Q: The target is a nuclear transport factor 2 family protein from Phenylobacterium sp.: MTIETDLLALEDQFWTGGPEAYIAHADASCLVVFAGMAAVMDRDAIAKTAEKGRWKDVRLTPTGFLQLAPSVAVVAYDAEATRKDGAAHKARVSSTYVKRDDGWKLAAHQQTEIAAEET

The starting minibinder is: NRRIRRLKRMIDFVADDIIDTIDEYQRVARRGNGSPEELRRLQRDLRRLFALLNRLTRELEAAEAQQ

Predicted structure:
């Protein structure tokens, strides 16, 4: 069991789960970067945007890991998923975690959408 | 409590708007014929919606703490 493996399991819960994943595993405030914008969001607010089943066929392929301090780590991966209505989604992701008394908490999440082209 | 119920409904609407706006941004960006002005408008909309969601969820937390 590695920190990288643990954090990737949390990322999978964020992609495949509902609001409860954020309530349990996001830090009190989290920087989110995607769709051409960045915002600092409260955990409760982010959880409201979560919808179980929003993504199908989720695949996360690790591309990097960096532990900056005993309590600070960054995981990176490529994500592939299908929206509910069949549209493909691909993104390169980095997520920053801080360790709190009750576990690792998501503190920043960044996605850069990439083409879903297969050729 | 009527206020709490109203806040929950508003939060649900704003969260849905955020999801729809993200999807629209991604569609426009993928088309390759979306104007830079349209993308900037969608970005401004997203920033406003996220800020509103933060405010509403803080207000709901405060209202629930008063019960």
């Amino acid at each position: 069991m590695t920190i990288e493996t643990d954090l990737l399991a949390l990322e999978d819960q964020f992609w495949t789960g509902g609001p409860e994943a954020y309530i349990a595993h996001a830090d009190a405030s989290c920087l989110v970067v995607f769709a051409g914008m960045a915002a600092v969001m409260d955990r409760d607010a982010i959880a409201k945007t979560a919808e179980k089943g929003r993504w199908k066929d989720v695949r996360l392929t690790p591309t990097g890991f960096l532990q900056l301090a005993p309590s600070v780590a960054v995981v990176a991966y490529d994500a592939e998923a299908t929206r509910k209505d069949g549209a493909a989604h691909k993104a390169r992701v980095s997520s920053t975690y801080v360790k709190r008394d009750d576990g690792w908490k998501l503190a920043a999440h960044q996605q850069t959408e990439i083409a879903a082209e297969e050729t | 409590n009527r206020r709490i119920r109203r806040l929950k409904r508003m939060i649900d609407f704003v969260a849905d708007d955020i999801i729809d706006t993200i999807d629209e941004y991604q569609r426009v960006a993928r088309r390759g014929n979306g104007s830079p002005e349209e993308l900037r408008r969608l970005q401004r909309d997203l920033r406003r919606l996220f800020a509103l969601l933060n405010r509403l969820t803080r207000e709901l937390e405060a209202a629930e703490a008063q019960q």

How does it sit?

A: All structures and binding effects here are computed, and none has been checked by experiment. On binder helix 1, I18 and I19 rest on target T49 and I22 on target F34, while D23, Q26 and R30 reach the patch around target R83 and E113. On helix 2, F50 covers target F34, M37 and M41, and N54 hydrogen-bonds to the target's backbone.

Q: What does E61K do?

A: Binder E61, late in helix 2, sits near the like-charged target D44. With lysine, predicted affinity is higher, and this variant becomes the incumbent. K61 forms a salt bridge with target D44, so attraction probably replaces repulsion.

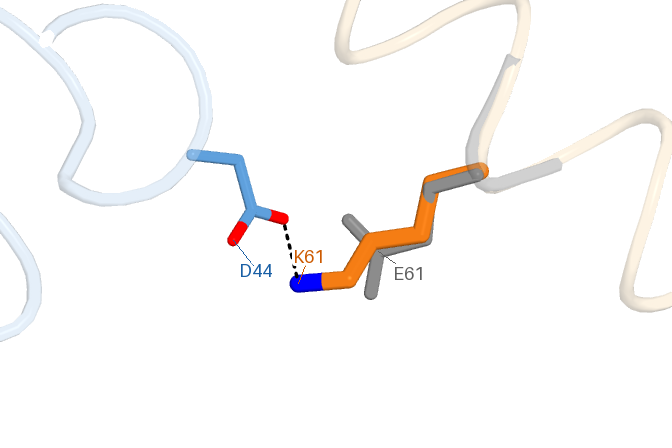
E61K beside target D44, with the old side chain gray, the new one orange and target residues blue. In every panel, a dashed line is a polar contact in that particular model; some don't hold up in repeat predictions, and the text doesn't count them.

Q: And Y25W+L53I?

A: Binder Y25 lies against target A35, and L53 against target M41 and A45. Predicted affinity is lower. W25 adds a hydrogen bond to the backbone of target A35, but I53 only grazes its neighbors. Isoleucine's branching near the backbone may fit poorly, though either change could be responsible.

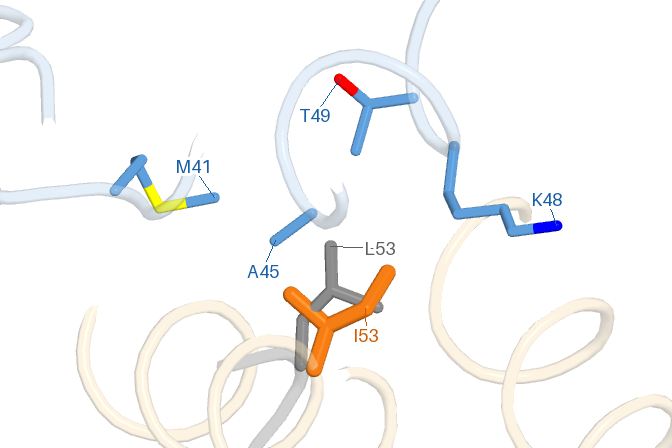
L53I among target M41, A45, K48 and T49.

Q: What about I19V?

A: Binder I19 contacts T49 on a target helix. Predicted affinity is about the same, so the incumbent stays. Valine leans on target K52 instead, perhaps an even trade.

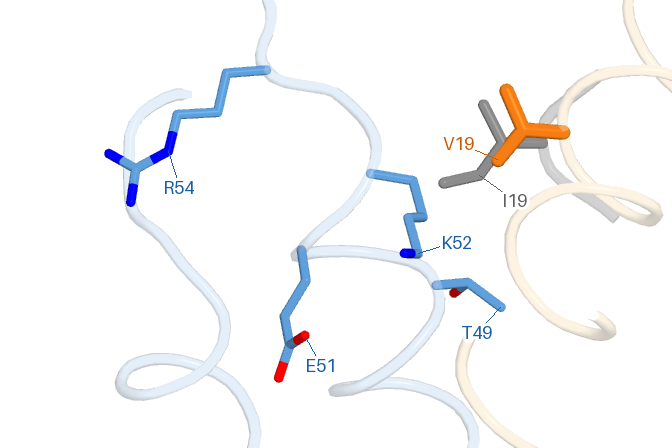
I19V with target T49, E51, K52 and R54.

Q: How does Y25H fare?

A: The tyrosine rests on A35 in a target loop. The swap leaves predicted affinity essentially unchanged and is not kept. Histidine preserves that contact, suggesting a smaller ring suffices. Binder Q26 and R30 gain hydrogen bonds, while Q43 loses its own.

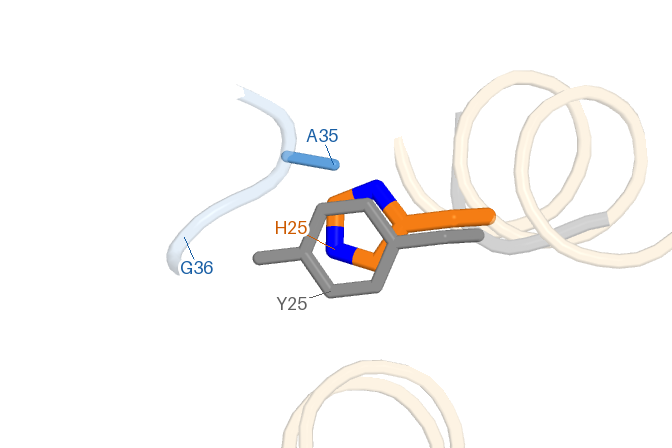
Y25H next to target A35 and G36.

Q: What comes of R47V+L53N?

A: Binder R47 skims target G36 and M37, while L53 sits on target M41 and A45. Predicted affinity is far lower, and no reliable pose emerges. Polar asparagine may suit that nonpolar patch badly, but its effect is not isolated.

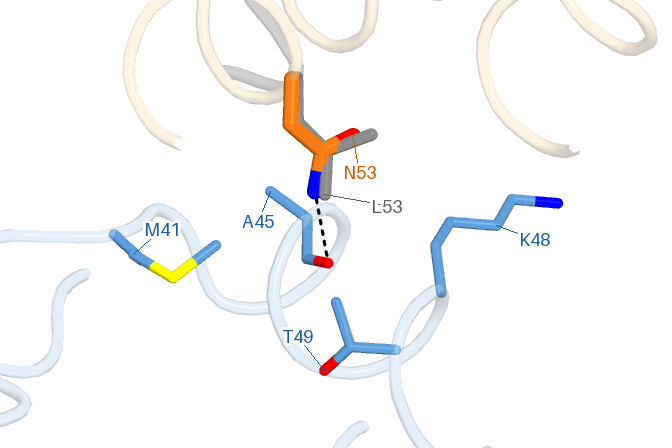
L53N with target M41, A45, K48 and T49.

Q: And L53F alone?

A: This replaces the same leucine against target M41 and A45, and predicted affinity is again much lower. The binder cannot be placed with confidence. A rigid aromatic ring is plausibly the wrong shape for a space that leucine fits.

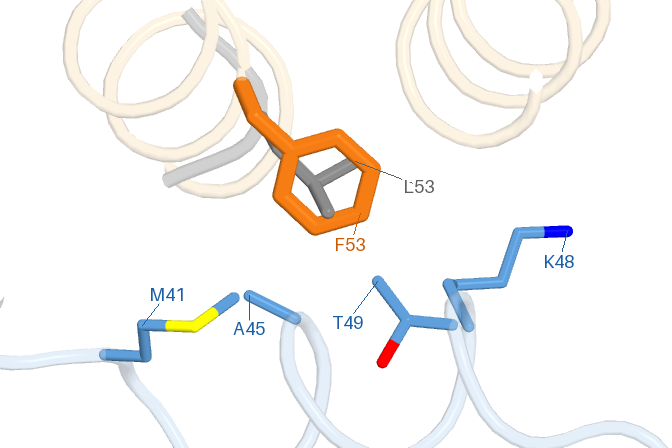
L53F with target M41, A45, K48 and T49.

Q: What happens with Y25Q+R30N?

A: Binder Y25 touches target A35, and R30 forms a salt bridge with target E113, near target R83. This variant has far lower predicted affinity. Both new side chains hardly reach the target, and binder I22 and F50 lose target F34. Removing the ring and the charge pair together may loosen the wider interface.

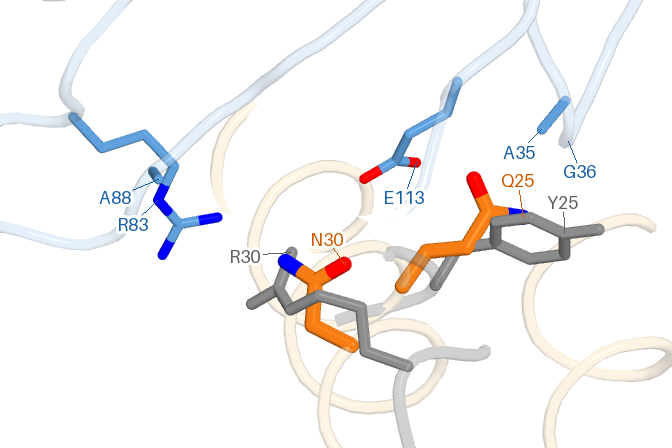
Y25Q+R30N with target A35, G36, R83, A88 and E113.

Q: And Y25L+L53Y?

A: Binder Y25 rests on target A35, and L53 on target M41 and A45. With both replaced, predicted affinity is far lower, and the binder's placement is uncertain. As with phenylalanine, a ring at 53 may crowd the site, though the change at 25 could also contribute.

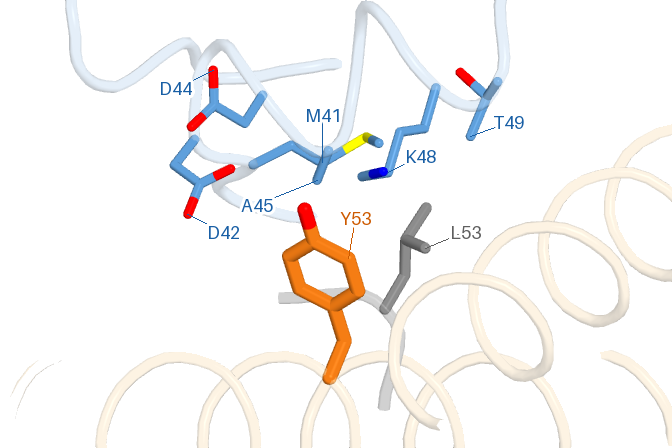
L53Y with target M41, D42, D44, A45, K48 and T49.

Q: How about I19V+N54S?

A: Binder I19 meets target T49, while N54 hydrogen-bonds to the backbone of target V40 and D42 and lies against target M41. Predicted affinity is much lower. V19 again shifts to target K52, and S54 loses the hydrogen bonds. Since I19V alone is neutral, the likely cause is serine, too short to bridge to that strand as the amide does.

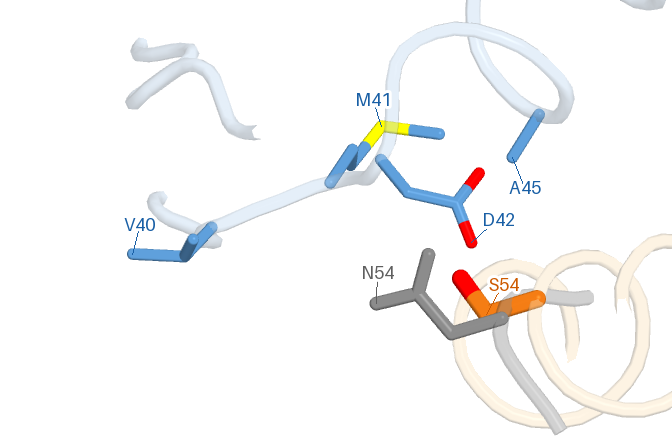
N54S beside target V40, M41, D42 and A45.

Q: And R30I+R58H?

A: These binder arginines pair with target E113 and D42, respectively. Predicted affinity comes out far lower. Both salt bridges vanish, leaving only glancing contacts, which probably explains the drop without showing which bridge matters more.

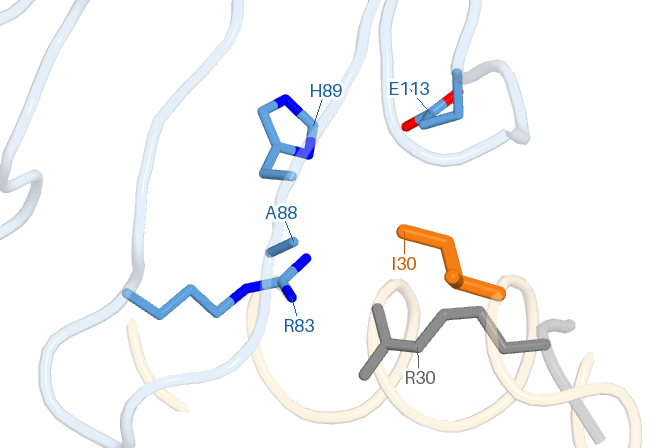
R30I near target R83, A88, H89 and E113.

Q: What does F50M+R58A give?

A: Binder F50 covers target F34, M37, A39 and M41, and R58 pairs with target D42. Predicted affinity holds about level, and the incumbent remains. Flexible, nonpolar methionine covers the same residues, while A58 makes no lasting contact. That salt bridge seems dispensable here, which points tentatively to R30 in the previous variant.

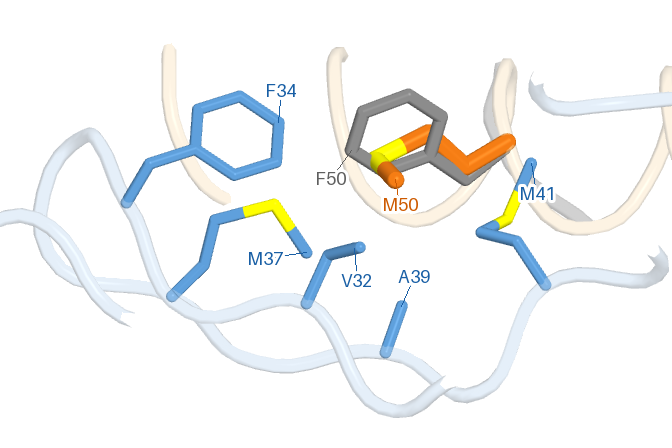
F50M among target V32, F34, M37, A39 and M41.

Q: What about I22H+L53V?

A: Binder I22 touches target F34, and L53 touches target M41 and A45. The pair gives far lower predicted affinity, with no dependable pose. A more polar residue at one site and a shorter one at the other could weaken nonpolar packing on both helices.

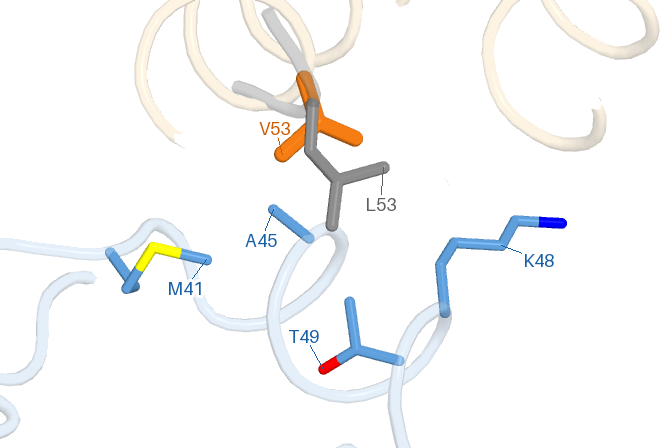
L53V with target M41, A45, K48 and T49.

Q: And L46G+R47E?

A: Binder L46 rests on target M37, and R47 brushes target G36 and M37. Predicted affinity is higher, so both changes join E61K in the incumbent. Neither new residue touches much. Elsewhere, binder Y25 gains target M37, and A15 replaces I18 against target T49. The binder may settle differently, but the contacts do not clearly explain the gain.

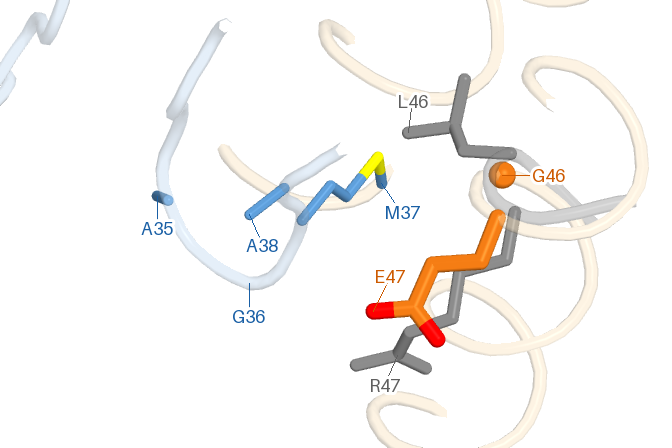
L46G+R47E by target A35, G36, M37 and A38.

Q: How does F50D+R58G do?

A: Binder F50 now covers target V32, M37, A39 and M41, and R58 still pairs with target D42. Predicted affinity is far lower, and the pose is uncertain. Burying a charge in that greasy patch is probably costly, and glycine may also weaken the helix.

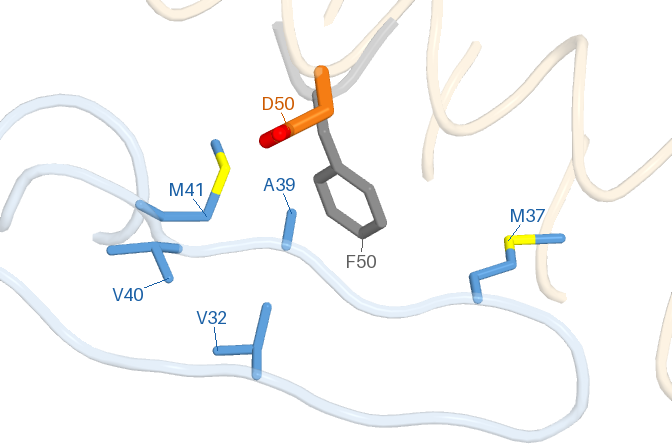
F50D, laid onto the earlier design's pose, with target V32, M37, A39, V40 and M41.

Q: What about I22W+F50Y?

A: Binder I22 meets target F34, and F50 occupies that same nonpolar patch. There is little difference in predicted affinity, so neither change is kept. Y50 retains the contacts, and W22 additionally reaches target M37, W55 and H89. Losses elsewhere, including binder Q26's hydrogen bond to target R83, may offset the added packing.

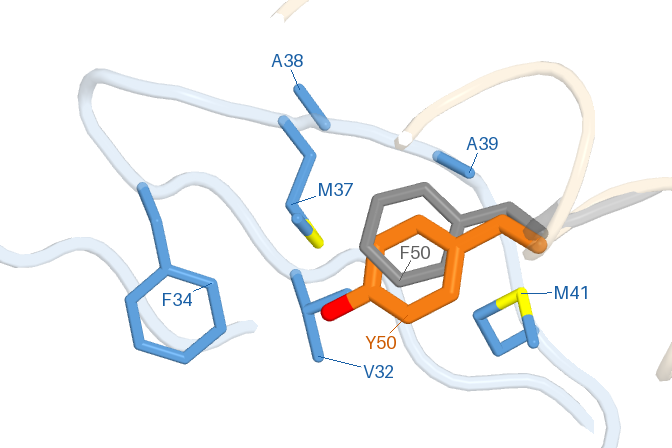
F50Y among target V32, F34, M37, A39 and M41.

Q: And Q26R+F50M?

A: Binder Q26 hydrogen-bonds to target R83 and touches target E113, while F50 lies on the patch around target M37. Predicted affinity is higher, making this the incumbent. R26 forms a salt bridge with target E113, hydrogen-bonds to target Q111 and lies along target A35 and H89. M50 keeps target M37, A39 and M41. Arginine's reach and charge plausibly outweigh its closeness to the positive target R83, although neither change is tested alone.

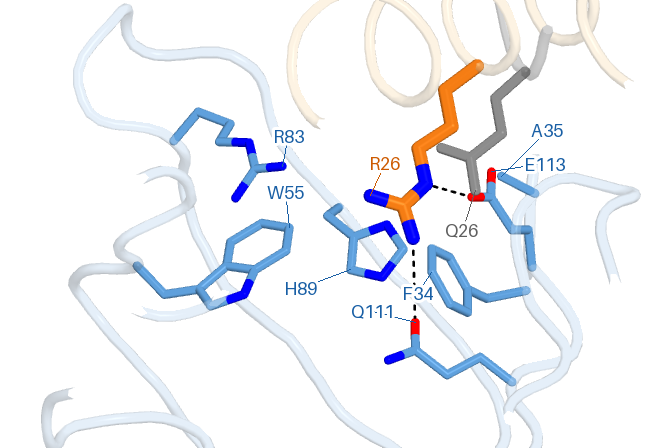
Q26R with target A35, R83, H89, Q111 and E113.

Q: Which design is best overall?

A: The one carrying Q26R+L46G+R47E+F50M+E61K. Its predicted affinity is far higher than the starting design's, and its interface is modeled with confidence. Its sequence is: NRRIRRLKRMIDFVADDIIDTIDEYRRVARRGNGSPEELRRLQRDGERLMALLNRLTRELKAAEAQQ

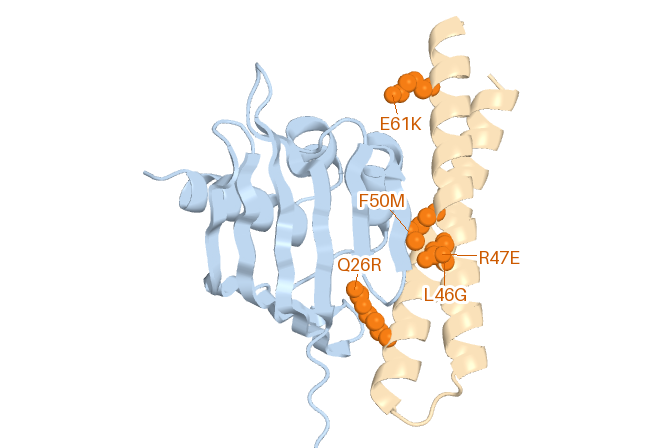
The whole final complex, with the target pale blue, the binder pale orange and side chains that differ from the start as orange spheres.

Q: What does this target want from a binder?

A: The predictions favor a nonpolar center with matched charges around it. On the binder, that means leucine at 53, a sizable hydrophobic side chain such as methionine or phenylalanine at 50, a nonpolar residue at 22, and asparagine at 54 to bond with the target's strand. They also favor lysine at 61 facing target D44, arginines at 26 and 30 facing target E113, and probably a ring at 25. Binder G46 and E47 are favored as a pair, while positions 19 and 58 appear more forgiving.

They argue against replacing binder L53, shortening N54 or placing an acid at 61. On the weaker evidence of paired changes, they also disfavor a charge at 50 and the loss of R30.